A lysine sitting between a proline and a valine on a loop is the landmark of this site, offering a binder both a positive charge and a stretch of hydrocarbon. It belongs to a bacterial DinB-like domain-containing protein, targeted here by a 72-residue minibinder. All structures and changes in binding below are predictions, not measurements.

Target: MDHRAIIKRIEQFGSTLVCVVSGLSDDEVRWKPPSGAWSILEIVCHLVDEEIRDFRLRLFQTLRDPAQPWPLNDPEAWAREGRYNERQLGDMVRAFVKEREESVRLLRALDKVDWNTAYIHPKVGPVRAGELLASWAAHDALHLRQIAKRLFELTGRDAPEYSLAYAGEWKA

Starting binder: MSEEDEAKIAELVETFVAAWRDYAADPLSSPDGHLSFNEFYIRYVDAYQKANPGVNIEYPEVYAMARELLAQ

A model of the two together, with the target as the first chain:
């Protein structure tokens, strides 16, 4: 595994997120499509909680003691109880950047890691530290796609009398 | 595991993989937000187990079968 390249992608995503969401209005970032999918603000809040409570926590816990049970995750409960769409985007972007900088610092301080170190999940079986690191970077990319879809949909909302077909169709 | 249970498990694997493929094609339309593969798997099999309390489900083995089928 090329963990240095993966950590570099994880680091770069902090700047990518700032660039993609900066300058959006409160109305744009809180807008939810008719499907009820997350707003851009809710996606950013989710990224903060996943950083602290999932990827960073589980990776370092697995490397330190792979026999220790992971804390239970409930991202939908976090979103509901955290009232994600009522937060301030600026605060959440700053929180993400701060938490990601700490995550990268900790990742780069690792020495002689066995990436095959695995937690045996009671329902999915072995999950290796390498899979947690790779999934961490993949999770950023999946949510970047989700933000891009919201931006595509916002243009449709803001230009309801004009077709987007010249650009093409959004495909999953 | 009985022959009936083996058939039910094979069907569960097939139906889960189909459901995941449909979800993954448009995960942004889900009212539950974006679920990871593992979260979707656990919820799907939990729901199946609730509906079929007599079926013995070895979660990690069914997970491995699903991963193998998806790799095809």
């Amino acid at each position: 595994m090329d963990h240095r390249a993966i950590i570099k992608r994880i680091e770069q995503f902090g700047s990518t997120l700032v660039c993609v969401v900066s300058g959006l209005s409160d109305d744009e970032v809180r807008w939810k499509p008719p499907s009820g999918a997350w707003s851009i603000l809710e996606i950013v809040c989710h990224l903060v909680d996943e950083e602290i409570r999932d990827f960073r926590l589980r990776l370092f816990q697995t490397l330190r003691d792979p026999a220790q049970p992971w804390p239970l995750n409930d991202p939908e409960a976090w979103a509901r109880e955290g009232r994600y769409n009522e937060r301030q985007l600026g605060d959440m972007v700053r929180a993400f950047v701060k938490e990601r900088e700490e995550s990268v610092r900790l990742l780069r301080a690792l020495d002689k890691v066995d990436w095959n170190t695995a937690y045996i999940h009671p329902k999915v079986g072995p999950v290796r530290a390498g899979e947690l690191l790779a999934s961490w970077a993949a999770h950023d990319a999946l949510h970047l796609r989700q933000i891009a879809k919201r931006l595509f949909e916002l243009t449709g909302r803001d230009a309801p009398e004009y077709s987007l077909a010249y650009a093409g169709e959004w495909k999953a | 595991m009985s022959e009936e249970d083996e058939a039910k498990i094979a069907e569960l694997v097939e139906t889960f993989v189909a459901a995941w493929r449909d979800y993954a094609a448009d995960p942004l339309s889900s009212p539950d937000g974006h679920l990871s593969f593992n979260e979707f798997y656990i919820r799907y099999v939990d729901a199946y187990q609730k509906a079929n309390p007599g079926v013995n489900i070895e979660y990690p083995e069914v997970y491995a079968m699903a991963r193998e089928l998806l790799a095809q």

## Mutant 1: D32Q and P60I

Binder loop residue D32 grazes target E76, while P60 in helix 3 rests on target K123 and G125. The predicted effect of the pair on binding, judged against the starting design, is an improvement. Q32 settles against target E76, and I60 extends its contacts to target P122. Removing an acid near a glutamate could help, as could fuller nonpolar packing, but neither substitution is tested alone. Both carry forward as the running best.

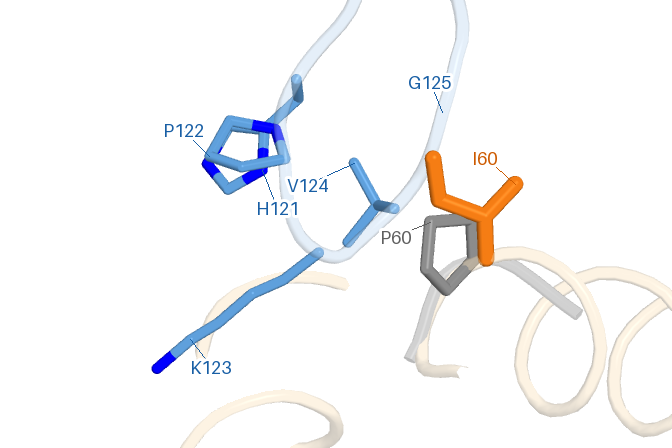
P60I beside target H121 to G125, with the old side chain gray, the new one orange and target residues blue. In every panel, a dashed line is a polar contact in that particular model; the text goes by what most predictions agree on, which may be fewer bonds.

## Mutant 2: E11A

E11, in binder helix 1, has no lasting contact with the target. The E11A mutant's affinity is estimated to be close to that of the running best. Alanine makes no steady contact either, as suits a position outside the interface. E11 stays.

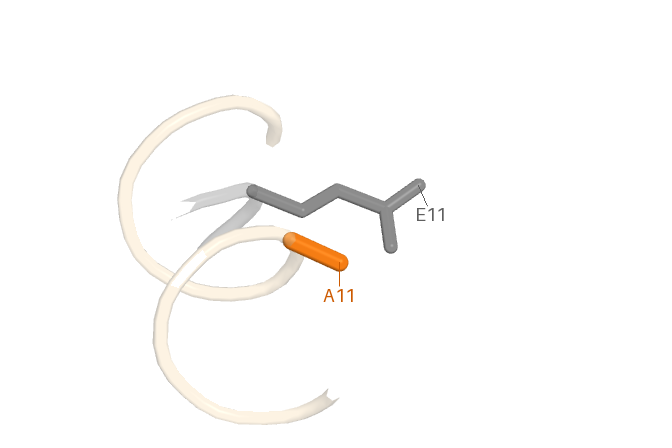
E11A, with no target residue near enough to draw.

## Mutant 3: Y59M

Y59, in binder helix 3, lies against target K123. With Y59M in place, predicted binding falls. Methionine still reaches the lysine, but a flexible chain may cradle it less well than a flat aromatic ring. Y59 stays.

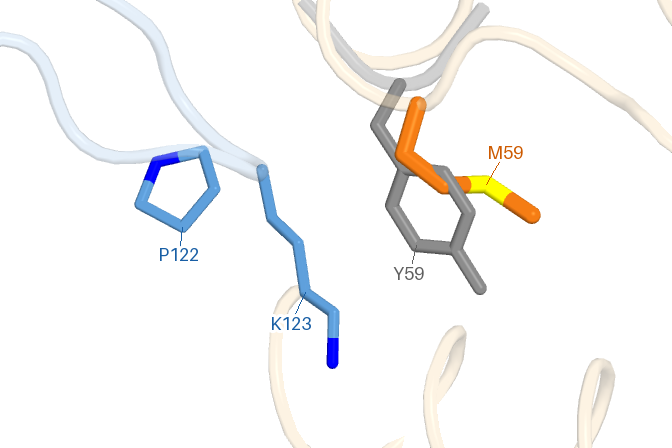
Y59M beside target P122 and K123.

## Mutant 4: Y41R

Y41, in binder helix 2, leans on target V124. Given Y41R, the mutant is expected to fall far short of the running best in binding. It cannot be placed reliably on the target, so its contacts are unknown, though a charged group is plausibly a poor partner for valine. The substitution is dropped.

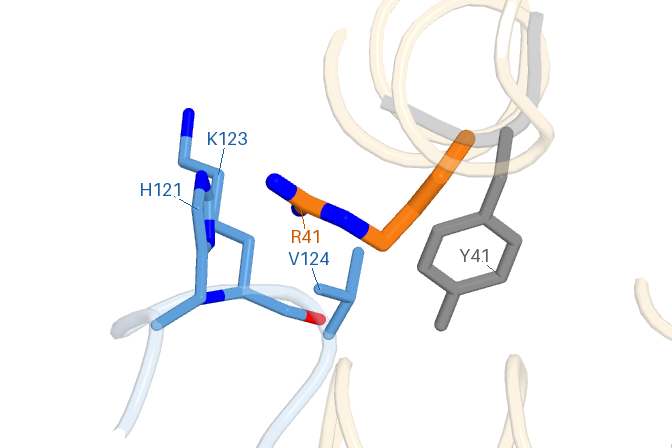
Y41R laid onto the earlier design's pose, near target H121, K123 and V124.

## Mutant 5: S29L and Y41E

Binder loop residue S29 brushes target S35 and K149, and Y41 contacts target V124. Due to these substitutions, the modelled interaction is severely undermined. Again no trustworthy pose emerges. Losing the tyrosine is a reasonable suspect given Y41R, but the share of S29L cannot be separated out. Neither is kept.

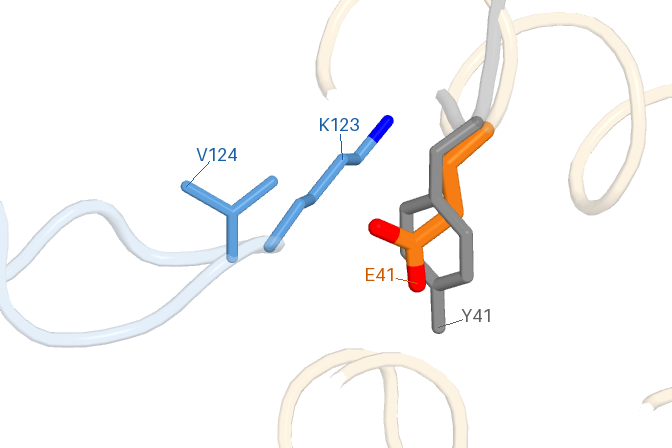
Y41E laid onto the earlier design's pose, near target K123 and V124.

## Mutant 6: I60Y

Binder I60 fits against target P122, K123 and G125. The effect of I60Y on computed binding, judged against the running best, is a large reduction. Tyrosine touches target V124 and G125, giving up P122 and K123. The ring is probably too bulky to sit where isoleucine does, and I60 stays.

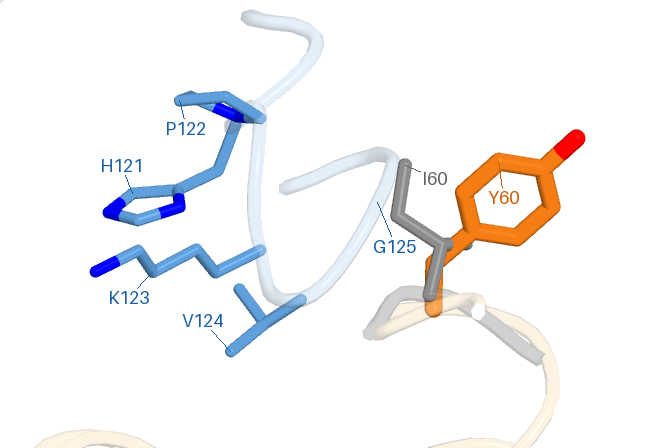
I60Y beside the target stretch from H121 to G125.

## Mutant 7: R43K

R43, in binder helix 2, forms a salt bridge with target E76. The R43K mutant's affinity is estimated to be about that of the running best. Lysine preserves the bridge, suggesting that either positive side chain serves. Some binder loop contacts shift without net benefit, and R43 stays.

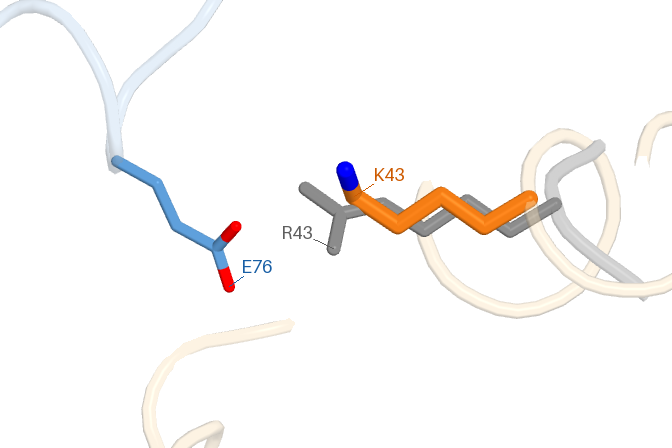
R43K opposite target E76.

## Mutant 8: L28D

Binder loop residue L28 rests on Q146 and K149 of a target helix. With L28D in place, predicted binding rises. Aspartate hydrogen-bonds to target Q146 and forms salt bridges with K149 and R150. This basic patch seems to suit an acid better than a hydrocarbon, despite the like charge of target E153 nearby. D28 joins the running best.

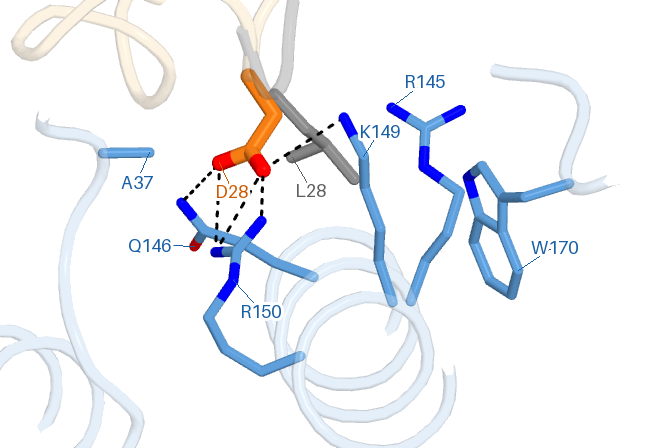
L28D among target A37, R145, Q146, K149, R150 and W170.

## Mutant 9: D26E

D26, in binder helix 1, makes a salt bridge with target K149 and touches target A172. Given D26E, the mutant is expected to bind far more weakly than the running best. There is no dependable pose, so contacts cannot explain the loss. Since the charge is unchanged, the extra length may be at fault. D26 stays.

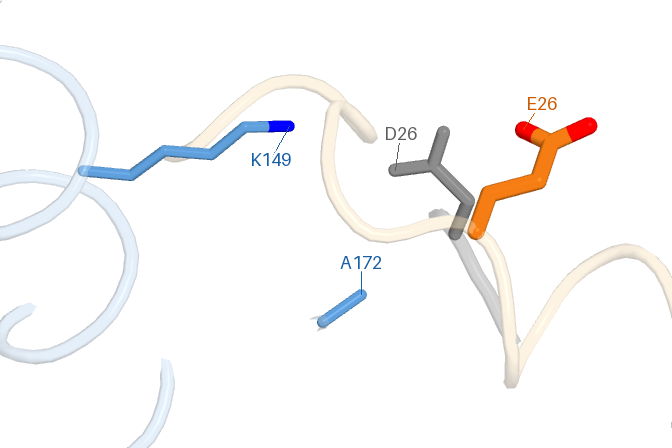
D26E laid onto the earlier design's pose, near target K149 and A172.

## Mutant 10: Y59D

Here binder Y59, lying along target K123, becomes an acid. Due to Y59D, the predicted interaction is badly undermined. Aspartate keeps the contact and even adds a salt bridge to the lysine. Together with Y59M, this suggests that the ring's broad surface is worth more here than a complementary charge. Y59 stays.

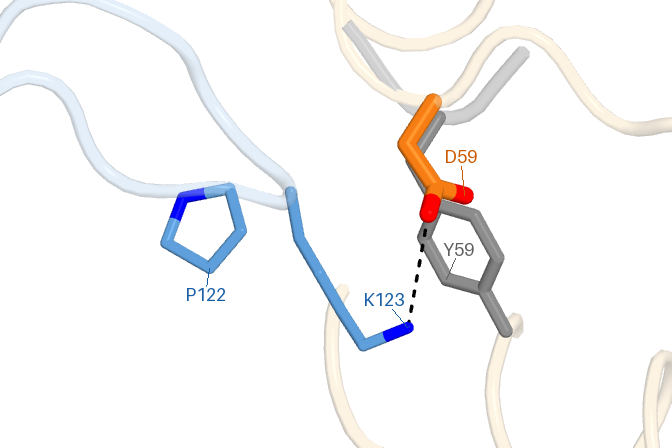
Y59D beside target P122 and K123.

## Mutant 11: Y41K

Lysine replaces binder Y41, the neighbor of target V124. The predicted effect on binding, judged against the running best, is a large reduction. K41 hydrogen-bonds to the backbone of target K123 instead of covering the valine, and binder I60 loses its hold on target P122 and K123. All the charged replacements tried fit the idea that this position needs the ring's packing. Y41 stays.

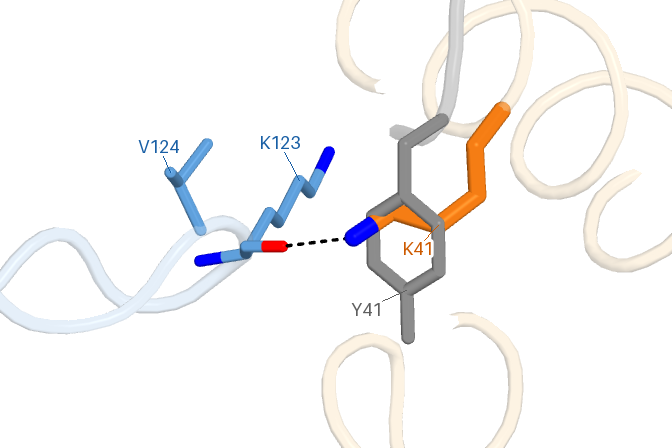
Y41K beside target K123 and V124.

## Mutant 12: E39Q

E39, in binder helix 2, only skims target P75. The E39Q mutant's affinity is estimated to be close to that of the running best. Glutamine makes the same glancing contact, so the charge appears to matter little. E39 stays.

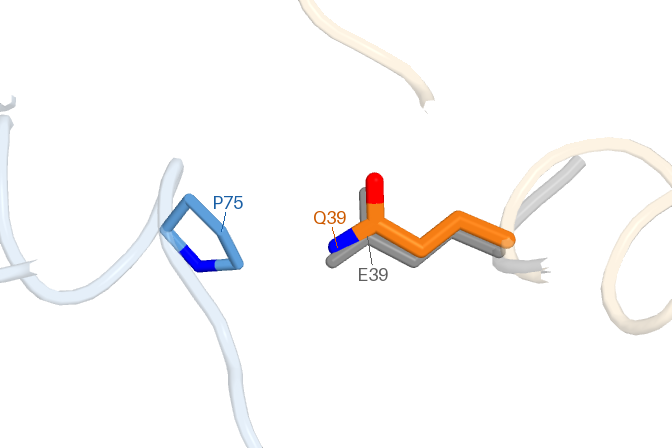
E39Q near target P75.

## Mutant 13: P27W

Binder loop residue P27 has only marginal contact with target R145 and A172. With P27W in place, modelled binding rises. Tryptophan lies across target L142, H143 and Q146, probably burying helix surface that proline cannot reach. Its neighbors adjust: binder D26 and D28 lose their salt bridges to target K149, and D28 gives up its hydrogen bond to target Q146 while gaining a bridge to R145 and a backbone hydrogen bond to R150. W27 joins the running best.

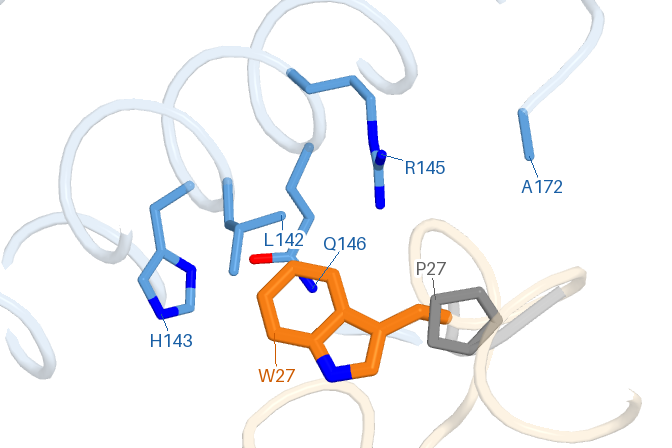
P27W among target L142, H143, R145, Q146 and A172.

## Mutant 14: S30L

Binder loop residue S30 lightly touches target A37. Given S30L, the mutant is expected to fall short of the running best in binding. Leucine merely grazes target A37 and W38. Binder G33 loses its backbone hydrogen bond to target Q146, and binder H34 lets go of target E76, although binder D26 regains target K149. The larger side chain may unsettle the loop, and S30 stays.

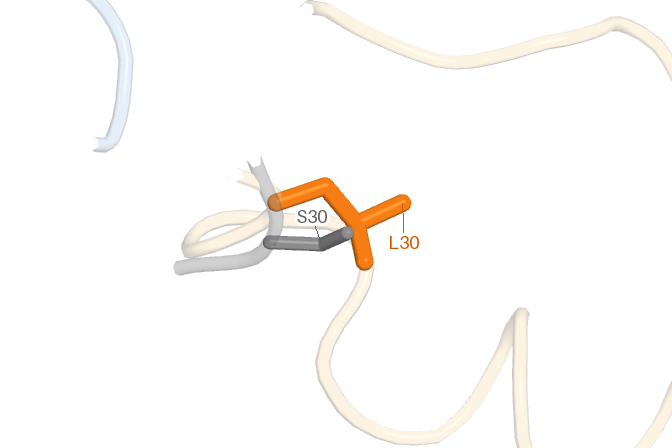
S30L, with no target residue close enough to be shown.

## Mutant 15: D28N

Binder D28 sits against target R145, Q146 and K149, with a salt bridge to R145 and a backbone hydrogen bond to R150. Due to D28N, the computed interaction is greatly weakened. Asparagine keeps the other contacts but loses target R145 entirely. Because the two side chains are nearly the same size, charge is the likely difference. D28 stays.

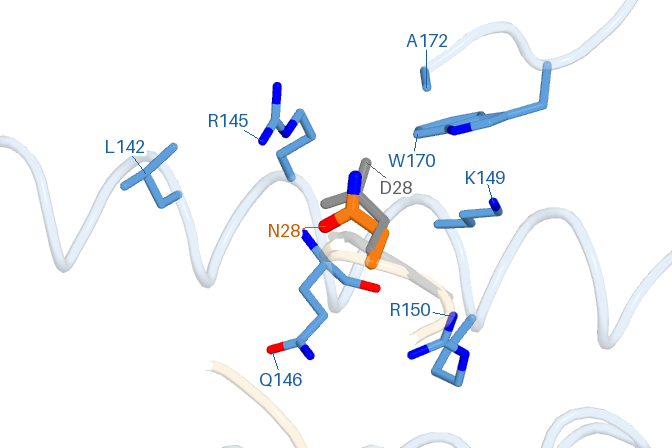
D28N among target L142, R145, Q146, K149, R150, W170 and A172.

## Mutant 16: S29V and L35M

In the binder loop, S29 makes a backbone hydrogen bond to target S35, and L35 brushes target E76. The predicted effect of the pair on binding, judged against the running best, is a reduction. V29 loses that hydrogen bond, and M35 finds no steady partner. Binder W27 slips off target H143, while binder D28 trades its bridge to target R145 for K149 and R150. A shifted loop could explain the result, but neither substitution can be singled out. Both are dropped.

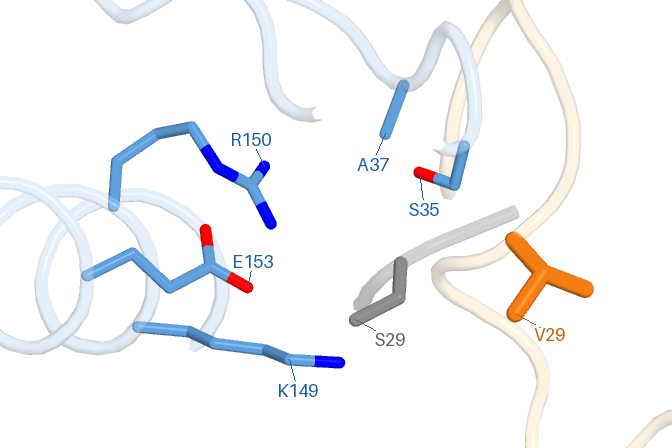
S29V near target S35, A37, K149, R150 and E153.

## What the predictions favor

The best design is mutant 13, carrying P27W, L28D, D32Q and P60I, and it is predicted to bind far better than the start.

Final binder: MSEEDEAKIAELVETFVAAWRDYAADWDSSPQGHLSFNEFYIRYVDAYQKANPGVNIEYIEVYAMARELLAQ

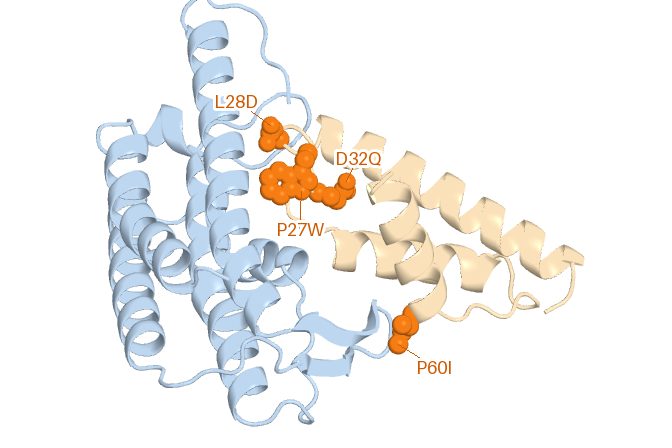
The final complex, with the target pale blue, the binder pale orange and side chains that differ from the start as orange spheres.

Around the target's P122 to G125 stretch, the predictions favor well-fitted packing: tyrosines at binder positions 41 and 59, and a medium-sized nonpolar residue at 60, although isoleucine's gain is seen only alongside Q32. Binder I42 and Y63 add to this surface, and D46 supplies a salt bridge to target K123. Along the target's L142 to R150 helix, they favor a large aromatic at binder position 27 and a negative charge at 28. Opposite target E76, either arginine or lysine serves at binder position 43.

On the binder, the predictions argue against charge at 41, giving up the ring at 59 even for a salt bridge, tyrosine at 60, neutralizing D28 and lengthening D26. They also favor keeping S30 small and, less certainly, S29, while the substitutions tried at 11 and 39 make little difference.